The target is a methyltransferase domain-containing protein from Gammaproteobacteria, possibly just one domain of it.

Target sequence: MLQRFFPQATIAALDSSEDMIEKAQQRLPHVRFDVGSIQDWMPNEHYDLILANASLQWVPNHQQLYPHLMQQLSPTGALAVQTPDNLGEPAHELLKELATSTQWRSQLSAVERLPRANAEWYFELLSAHSSQVTIWRTCYFHHLKGGIDDVVDWFRGSALRPYLLQLSERDQVQFLTQYKQMLQDAYRVLDDGSVLLPFPRLFINALR

The starting binder is a 75-residue minibinder: QPPSFVLDFDDPVEAFIANALRRFLAYNGAKNKEYNAFFIWSFDDDDDDDDEGVYPARVTIDEDDGDIRIEIERF

Computed backbone of the complex, before any changes:
Amino acid sequence: MLQRFFPQATIAALDSSEDMIEKAQQRLPHVRFDVGSIQDWMPNEHYDLILANASLQWVPNHQQLYPHLMQQLSPTGALAVQTPDNLGEPAHELLKELATSTQWRSQLSAVERLPRANAEWYFELLSAHSSQVTIWRTCYFHHLKGGIDDVVDWFRGSALRPYLLQLSERDQVQFLTQYKQMLQDAYRVLDDGSVLLPFPRLFINALR
Amino acid sequence: QPPSFVLDFDDPVEAFIANALRRFLAYNGAKNKEYNAFFIWSFDDDDDDDDEGVYPARVTIDEDDGDIRIEIERF
């Protein structure tokens, strides 16, 4: 896995890390709320690498957060961030359209989603704190064997959740039925009944 | 010693870690050195479950006779 990006490297993990992984996993349930408090994070040491995977989209105020993370790096350290970049995809656009429709807006108008800035915004922000900034975007295609029903289920625990929490069980069923109908026009169902769900991600590497 | 743990490397996570390390090493050079890392993590995650977390890690980079060994140890 790492070797296909480092063809002359031998990749190994230390055996003693099983005990350390178990201890770290025990701390993950107790420390997972640090993502919400990462803006106030003041470690006792500087880090050579800060790796944020699919996590900072839940933290507000990136204008302050990203420079703060850069300040925690050692003098030649790196910040690497990966976030979903799918707010322009049909699943999100149609959800916004449905939630703001005349039928639903009175119940759903107070639901807020954190905005996600574009690559240019992050490049300008981080360039003020970095010697180099590299940004790229990769679109992954998730093979959803259950077709459109699996697209709905994919977003039920994420994008749909803030809206569904505002609705009665009966209204949830109606909302999801309408959402599914809209998705059927936007995503091609393959001959075997499956869907390939495009899921673009934004990658940022900032070197101090 | 044979490896005894595997980071959760699906396609986006695997690409993320590999690219971060490649760029860091290009910037700093391959060295016989340990590096402090800090992971801010949400496993697999479009679905908002409770697998999120924050943990420190150590990255050891050893270069020997043109071969580069990279070891990642999570706490």

The site centres on the target strand running from Leu49 to Asn53. The binder's first strand pairs with it, while its helix lies against nearby target residues including Ala80, Trp136 and Phe203. Nothing here is measured in a lab: the structures and the effect of every replacement come from computer prediction. Each design is compared with the template, the best binder so far.

## Design 1: position 70

Binder Ile70 packs against target Phe6, and its backbone pairs with target Thr10. What does the shorter side chain of Ile70Val do?

Result: The modelled interaction is essentially unchanged, and the template stays. The binder shifts and Val70 has no steady contact, so the old contacts seem dispensable in this pose.

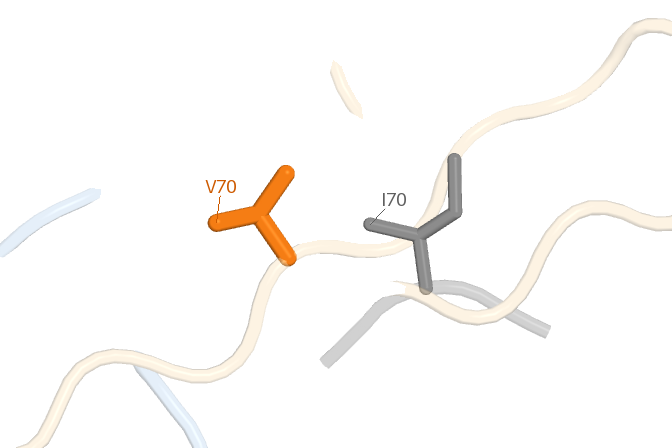
Ile70Val, with the old binder overlaid on the new pose; close-ups show the old side chain gray, the new orange and target residues blue, though none is near enough here. The close-ups each come from a single predicted structure, whose polar contacts are dashed; the text goes by what most predictions agree on, which may be fewer bonds.

## Design 2: positions 5 and 37

Binder Phe5 has no steady contact, while Ala37, in the pairing strand, rests on target Leu49. How does Phe5Trp + Ala37Gly fare?

Result: The modelled interaction gets weaker, and no reliable pose emerges. Glycine removes a packing methyl group and may loosen the strand, but the tryptophan could also be responsible.

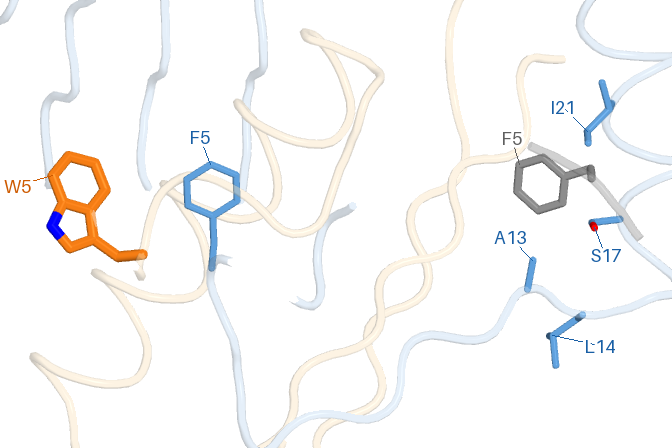
Phe5Trp overlaid on the earlier pose, near target Phe5, Ala13, Leu14, Ser17 and Ile21.

## Design 3: position 52

Binder Glu52 sits in a loop and only grazes target Arg32. What happens when Glu52Val trades its charge for a small hydrophobic group?

Result: The modelled interaction gets stronger, and this becomes the template. Val52 packs on target Ser55. In the shifted pose, binder Asp47 reaches target Trp58 and binder Asp48 forms a salt bridge with target Arg161. Valine probably lets this acidic loop settle against the target more readily.

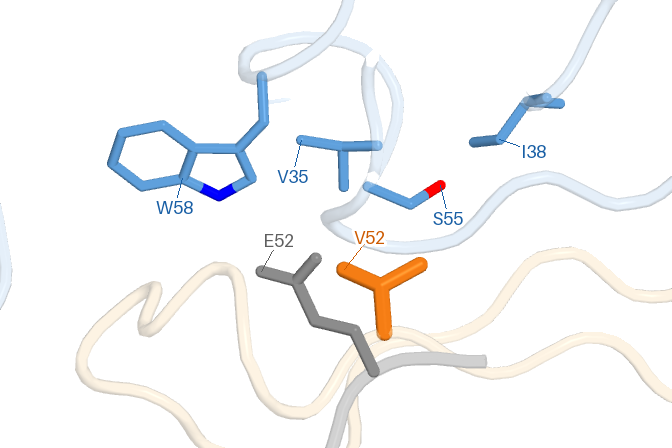
Glu52Val with target Val35, Ile38, Ser55 and Trp58.

## Design 4: positions 6 and 28

Binder Val6 brushes target Thr10, and Asn28, in the helix, hydrogen-bonds to both the backbone and side chain of target Thr76. Where does Val6Tyr + Asn28His lead?

Result: To a weaker modelled interaction. Tyr6 finds no steady partner. His28 keeps the bond to the Thr76 backbone but merely packs against its side chain, and the binder's loop loses target Trp58 and Arg161. Asparagine may fit Thr76 better, though neither replacement is tested alone.

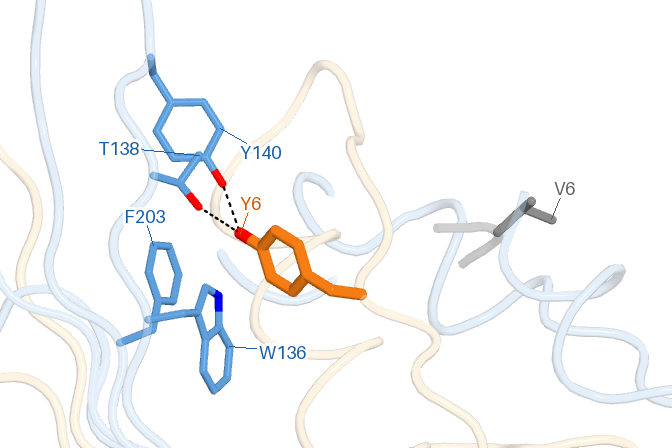
Val6Tyr, old binder overlaid on the new pose, with target Trp136, Thr138, Tyr140 and Phe203.

## Design 5: position 16

From the binder's helix, Phe16 packs among target Ala52, Asn53, Ala80, Val81, Gln82 and Phe203. What is the effect of Phe16Ser?

Result: The modelled interaction weakens. Ser16 only skims target Asn53, Gln82, Tyr140 and Arg201, and binder Asn28 loses its bonds to target Thr76. A small polar group presumably cannot fill this largely hydrophobic patch or hold the helix in place.

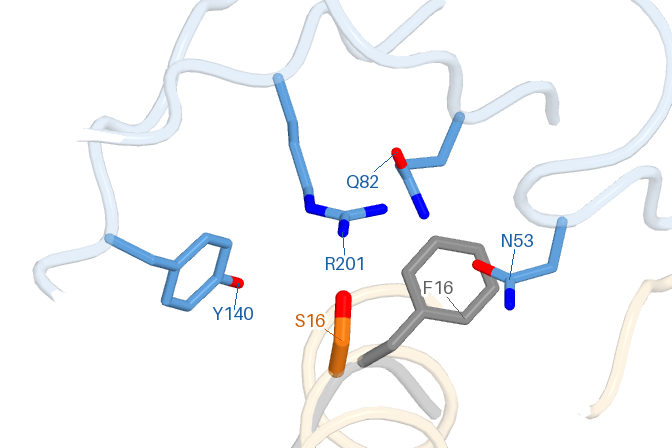
Phe16Ser, old binder overlaid on the new pose, with target Asn53, Gln82, Tyr140 and Arg201.

## Design 6: positions 5 and 7

Binder Phe5 now lightly touches target Thr10 and Ile11, and binder Leu7 packs on that same isoleucine. How does the target respond to the charges of Phe5Arg + Leu7Glu?

Result: With a weaker modelled interaction. Neither new residue holds a contact, and binder Arg23 leaves target Trp136. Charged groups are likely poor partners for Ile11, but their separate effects are unknown.

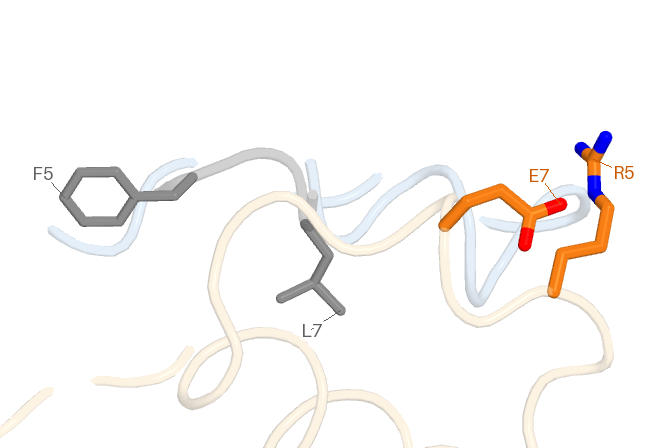
Phe5Arg + Leu7Glu, old binder overlaid on the new pose, with no target residue near enough to draw.

## Design 7: positions 23 and 75

Binder Arg23 lies against target Thr134, Trp136 and Asn205, and the terminal Phe75 against target Arg27 and Leu28. What comes of Arg23Leu + Phe75Tyr?

Result: The modelled interaction holds about level, so the template stays. Leu23 keeps arginine's partners, suggesting that packing matters more than charge there. Tyr75 only grazes target Glu45. Binder Asp48 loses its salt bridge to target Arg161, perhaps offset by new packing elsewhere.

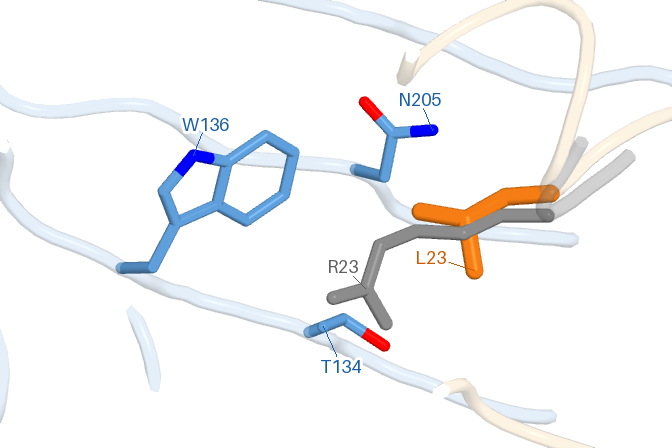
Arg23Leu with target Thr134, Trp136 and Asn205.

## Design 8: positions 48 and 50

Binder Asp48 and Asp50 both form salt bridges with target Arg161. What follows from Asp48Tyr + Asp50Leu?

Result: The modelled interaction becomes weaker, and the binder cannot be placed with confidence. Neither new side chain can balance arginine's charge, which is a plausible cause, although the added bulk may also disturb the loop.

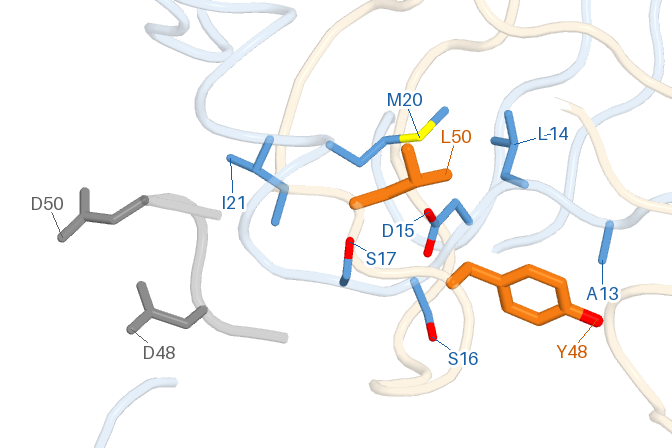
Asp48Tyr + Asp50Leu overlaid on the earlier pose, near target Ala13 through Ser17, Met20 and Ile21.

## Design 9: position 37

Binder Ala37 offers just a methyl group to target Leu49. What does the larger hydrophobic side chain of Ala37Leu do?

Result: The modelled interaction gets far weaker, with no trustworthy pose. The backbone bonds on either side probably hold this position so close to the target that leucine has little room.

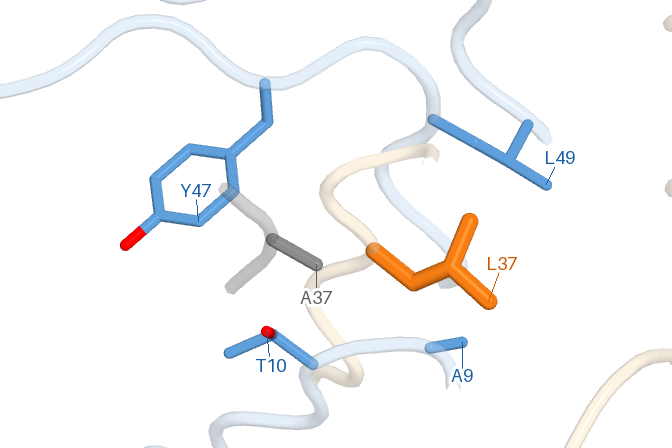
Ala37Leu with target Ala9, Thr10, Tyr47 and Leu49.

## Design 10: position 47

Binder Asp47 hydrogen-bonds to target Gln57, and both packs on and makes a backbone bond with target Trp58. Does the extra length of Asp47Glu matter?

Result: Hardly. The modelled interaction stays about the same, and the template is kept. Glu47 only brushes target Trp58 and Gly157, so the old bonds appear inessential, at least while the charge remains.

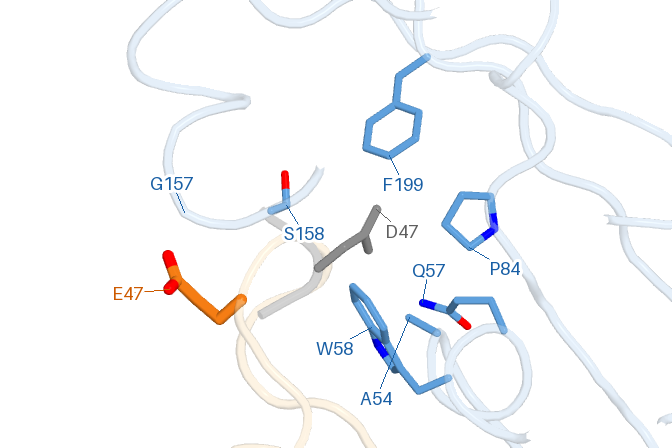
Asp47Glu with target residues including Gln57, Trp58, Gly157 and Ser158.

## Design 11: positions 27 and 47

Binder Tyr27, in the helix, packs on target Leu207, while binder Asp47 engages target Gln57 and Trp58. How does Tyr27Asp + Asp47Ser compare?

Result: Its modelled interaction is weaker. Asp27 still touches Leu207, Ser47 has no steady contact, and binder Asn28 parts from target Thr76. A carboxylate probably suits leucine less well than a ring does, but the loop's lost charge may contribute too.

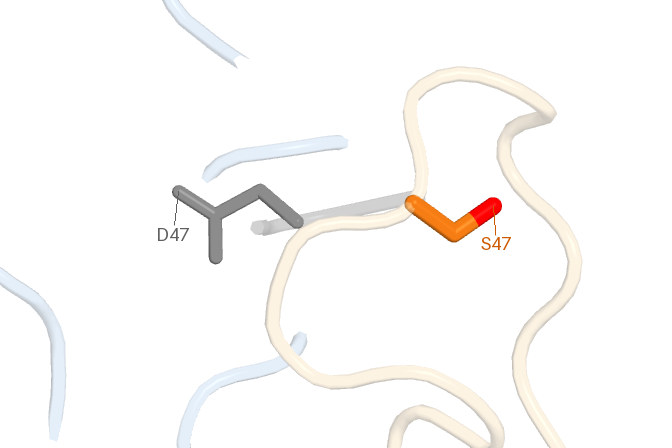
Asp47Ser, old binder overlaid on the new pose, with no target residue near enough to draw.

## Design 12: positions 38 and 42

Both positions lie in the binder's pairing strand. Phe38 packs on target Trp41, Met42 and Tyr47, while Ser42 bonds to target Asn53 and touches target Ala54. What does Phe38Leu + Ser42Asn bring?

Result: A far stronger modelled interaction, and a new template. Both positions keep their backbone pairing. Leu38 exchanges target Met42 for Ile50, and Asn42 adds a hydrogen bond to the backbone of target Ala54 and packing on target Ser55. The strand probably seats more snugly, though the credit cannot be divided. The gain comes even though binder Asp48 lets go of target Arg161.

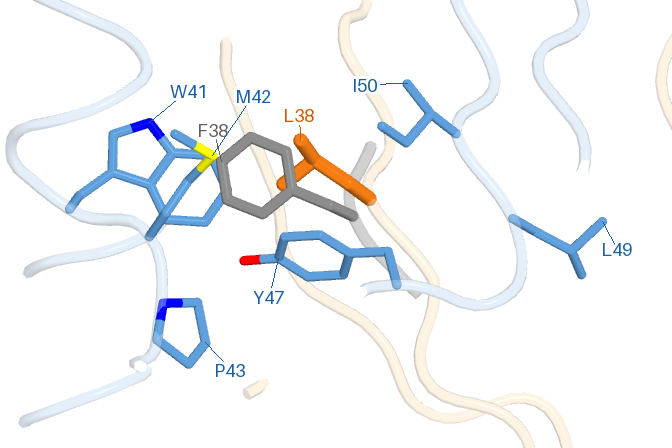
Phe38Leu with target Trp41, Met42, Pro43, Tyr47, Leu49 and Ile50.

## Design 13: positions 47 and 54

Binder Asp47 now forms a salt bridge with target Arg116, bonds to target Gln57 and Ser158, and packs on target Pro84 and Phe199. Binder Val54, in the second strand, packs on target Phe33 and Trp41. What about Asp47Pro + Val54Gly?

Result: The modelled interaction weakens sharply. Pro47 touches only target Arg161, Gly54 barely reaches the target, and binder Asn42 loses its backbone pairing with target Asn53. Proline lacks both the charge and a backbone NH, and glycine has no side chain to pack, so either could be responsible.

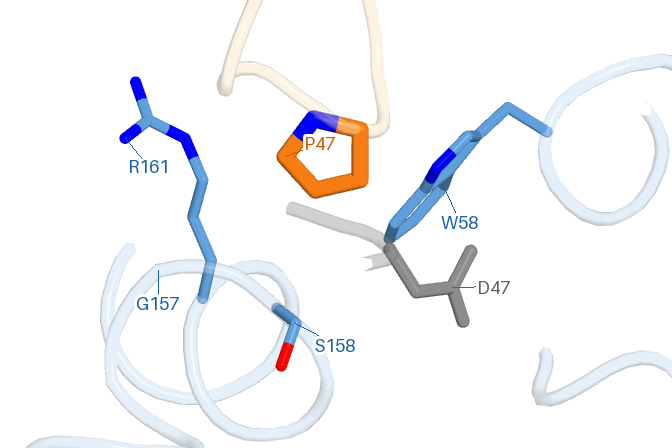
Asp47Pro, old binder overlaid on the new pose, with target Trp58, Gly157, Ser158 and Arg161.

## Design 14: position 46

Binder Asp46 packs on target Trp154 and makes a backbone hydrogen bond with it. What changes when Asp46Asn removes the charge?

Result: The modelled interaction is much as before, and the template stands. Asn46 loses the bond but still packs on Trp154, which suggests that shape matters more than charge here.

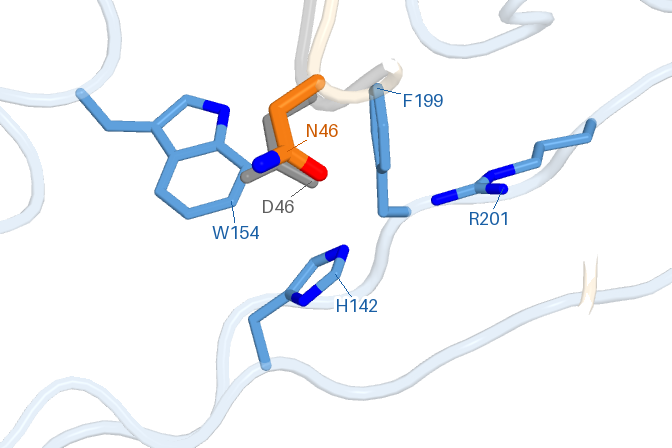
Asp46Asn with target His142, Trp154, Phe199 and Arg201.

## Design 15: positions 48 and 53

Binder Asp48 now rests on target Gly157, and binder Gly53, in the second strand, has no steady contact. How does Asp48Glu + Gly53Val turn out?

Result: The modelled interaction strengthens, making this the template. Glu48 packs on target Ser158 and Val53 on target Leu14, while the shifted pose brings binder Asp11 into a salt bridge with target Arg27. Valine adds hydrophobic surface and favors strands, a plausible explanation, but glutamate may share the credit.

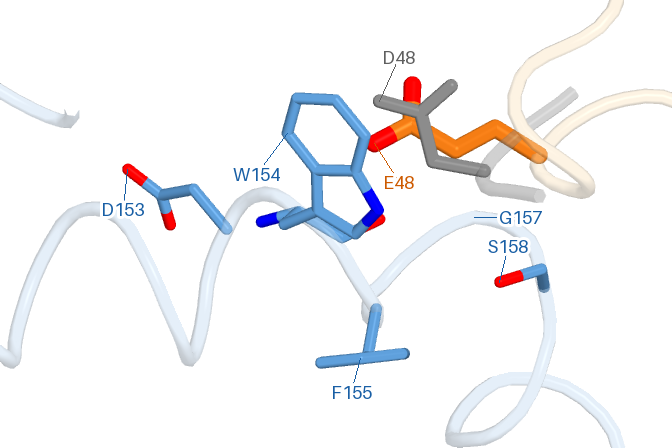
Asp48Glu with target Asp153, Trp154, Phe155, Gly157 and Ser158.

## Design 16: positions 37 and 46

In this template, binder Ala37 still touches target Leu49, and binder Asp46 touches target Trp154. What does Ala37Leu + Asp46Asn do here?

Result: The modelled interaction gets much weaker. Asn46 stays on Trp154 and Leu37 reaches target Leu49 and Leu51, but the binder shifts and its Asp11, Pro12 and Val13 lose their partners. Given the earlier single replacements, leucine is the likely cause: it touches more, yet seems to displace the binder.

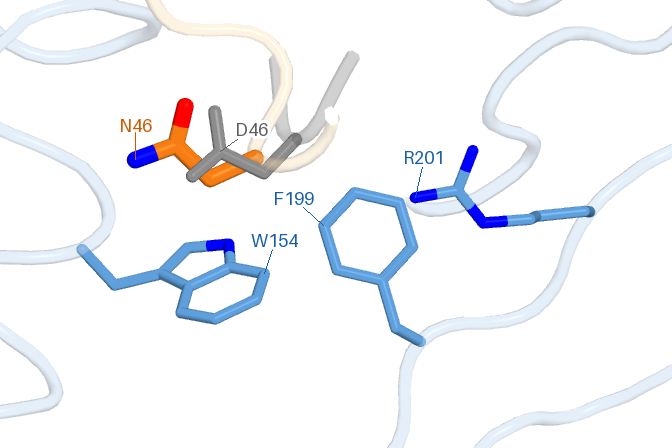
Asp46Asn with target Trp154, Phe199 and Arg201.

## What this target wants

The best binder is design 15, which carries Phe38Leu + Ser42Asn + Asp48Glu + Glu52Val + Gly53Val. Its modelled interaction is far stronger than at the start, and its interface is confidently predicted.

Final sequence: QPPSFVLDFDDPVEAFIANALRRFLAYNGAKNKEYNALFIWNFDDDDEDDDVVVYPARVTIDEDDGDIRIEIERF

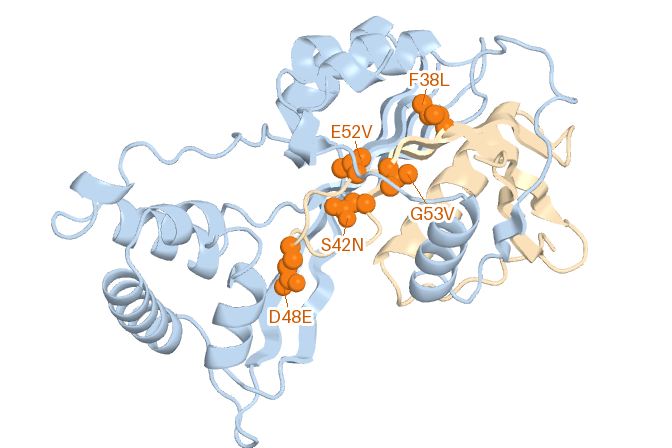
The final complex, with the target pale blue, the binder pale orange and the side chains that differ from the start as orange spheres.

The predictions favor a binder whose residues 36 to 42 pair closely with target Asp48 through Asn53. Within that binder strand they prefer a small alanine at 37, and leucine at 38 together with asparagine at 42. In the binder's helix they favor a large hydrophobic ring at 16, facing target Ala80 and Phe203. More tentatively, they support Tyr27 against target Leu207 and Asn28 bonded to target Thr76, while position 23 appears to accept arginine or leucine.

In the binder's loop, the predictions favor acidic residues at 47, 48 and 50, although 46 can be neutral. Valine suits position 52, and valines at 53 and 54 supply further packing, though these last two are never changed alone.

They disfavor bulk at binder position 37 and a small polar residue at 16. Combinations that put glycine into the binder's strands, charge its positions 5 and 7, or strip the acids from 47, 48 or 50 also weaken the modelled interaction.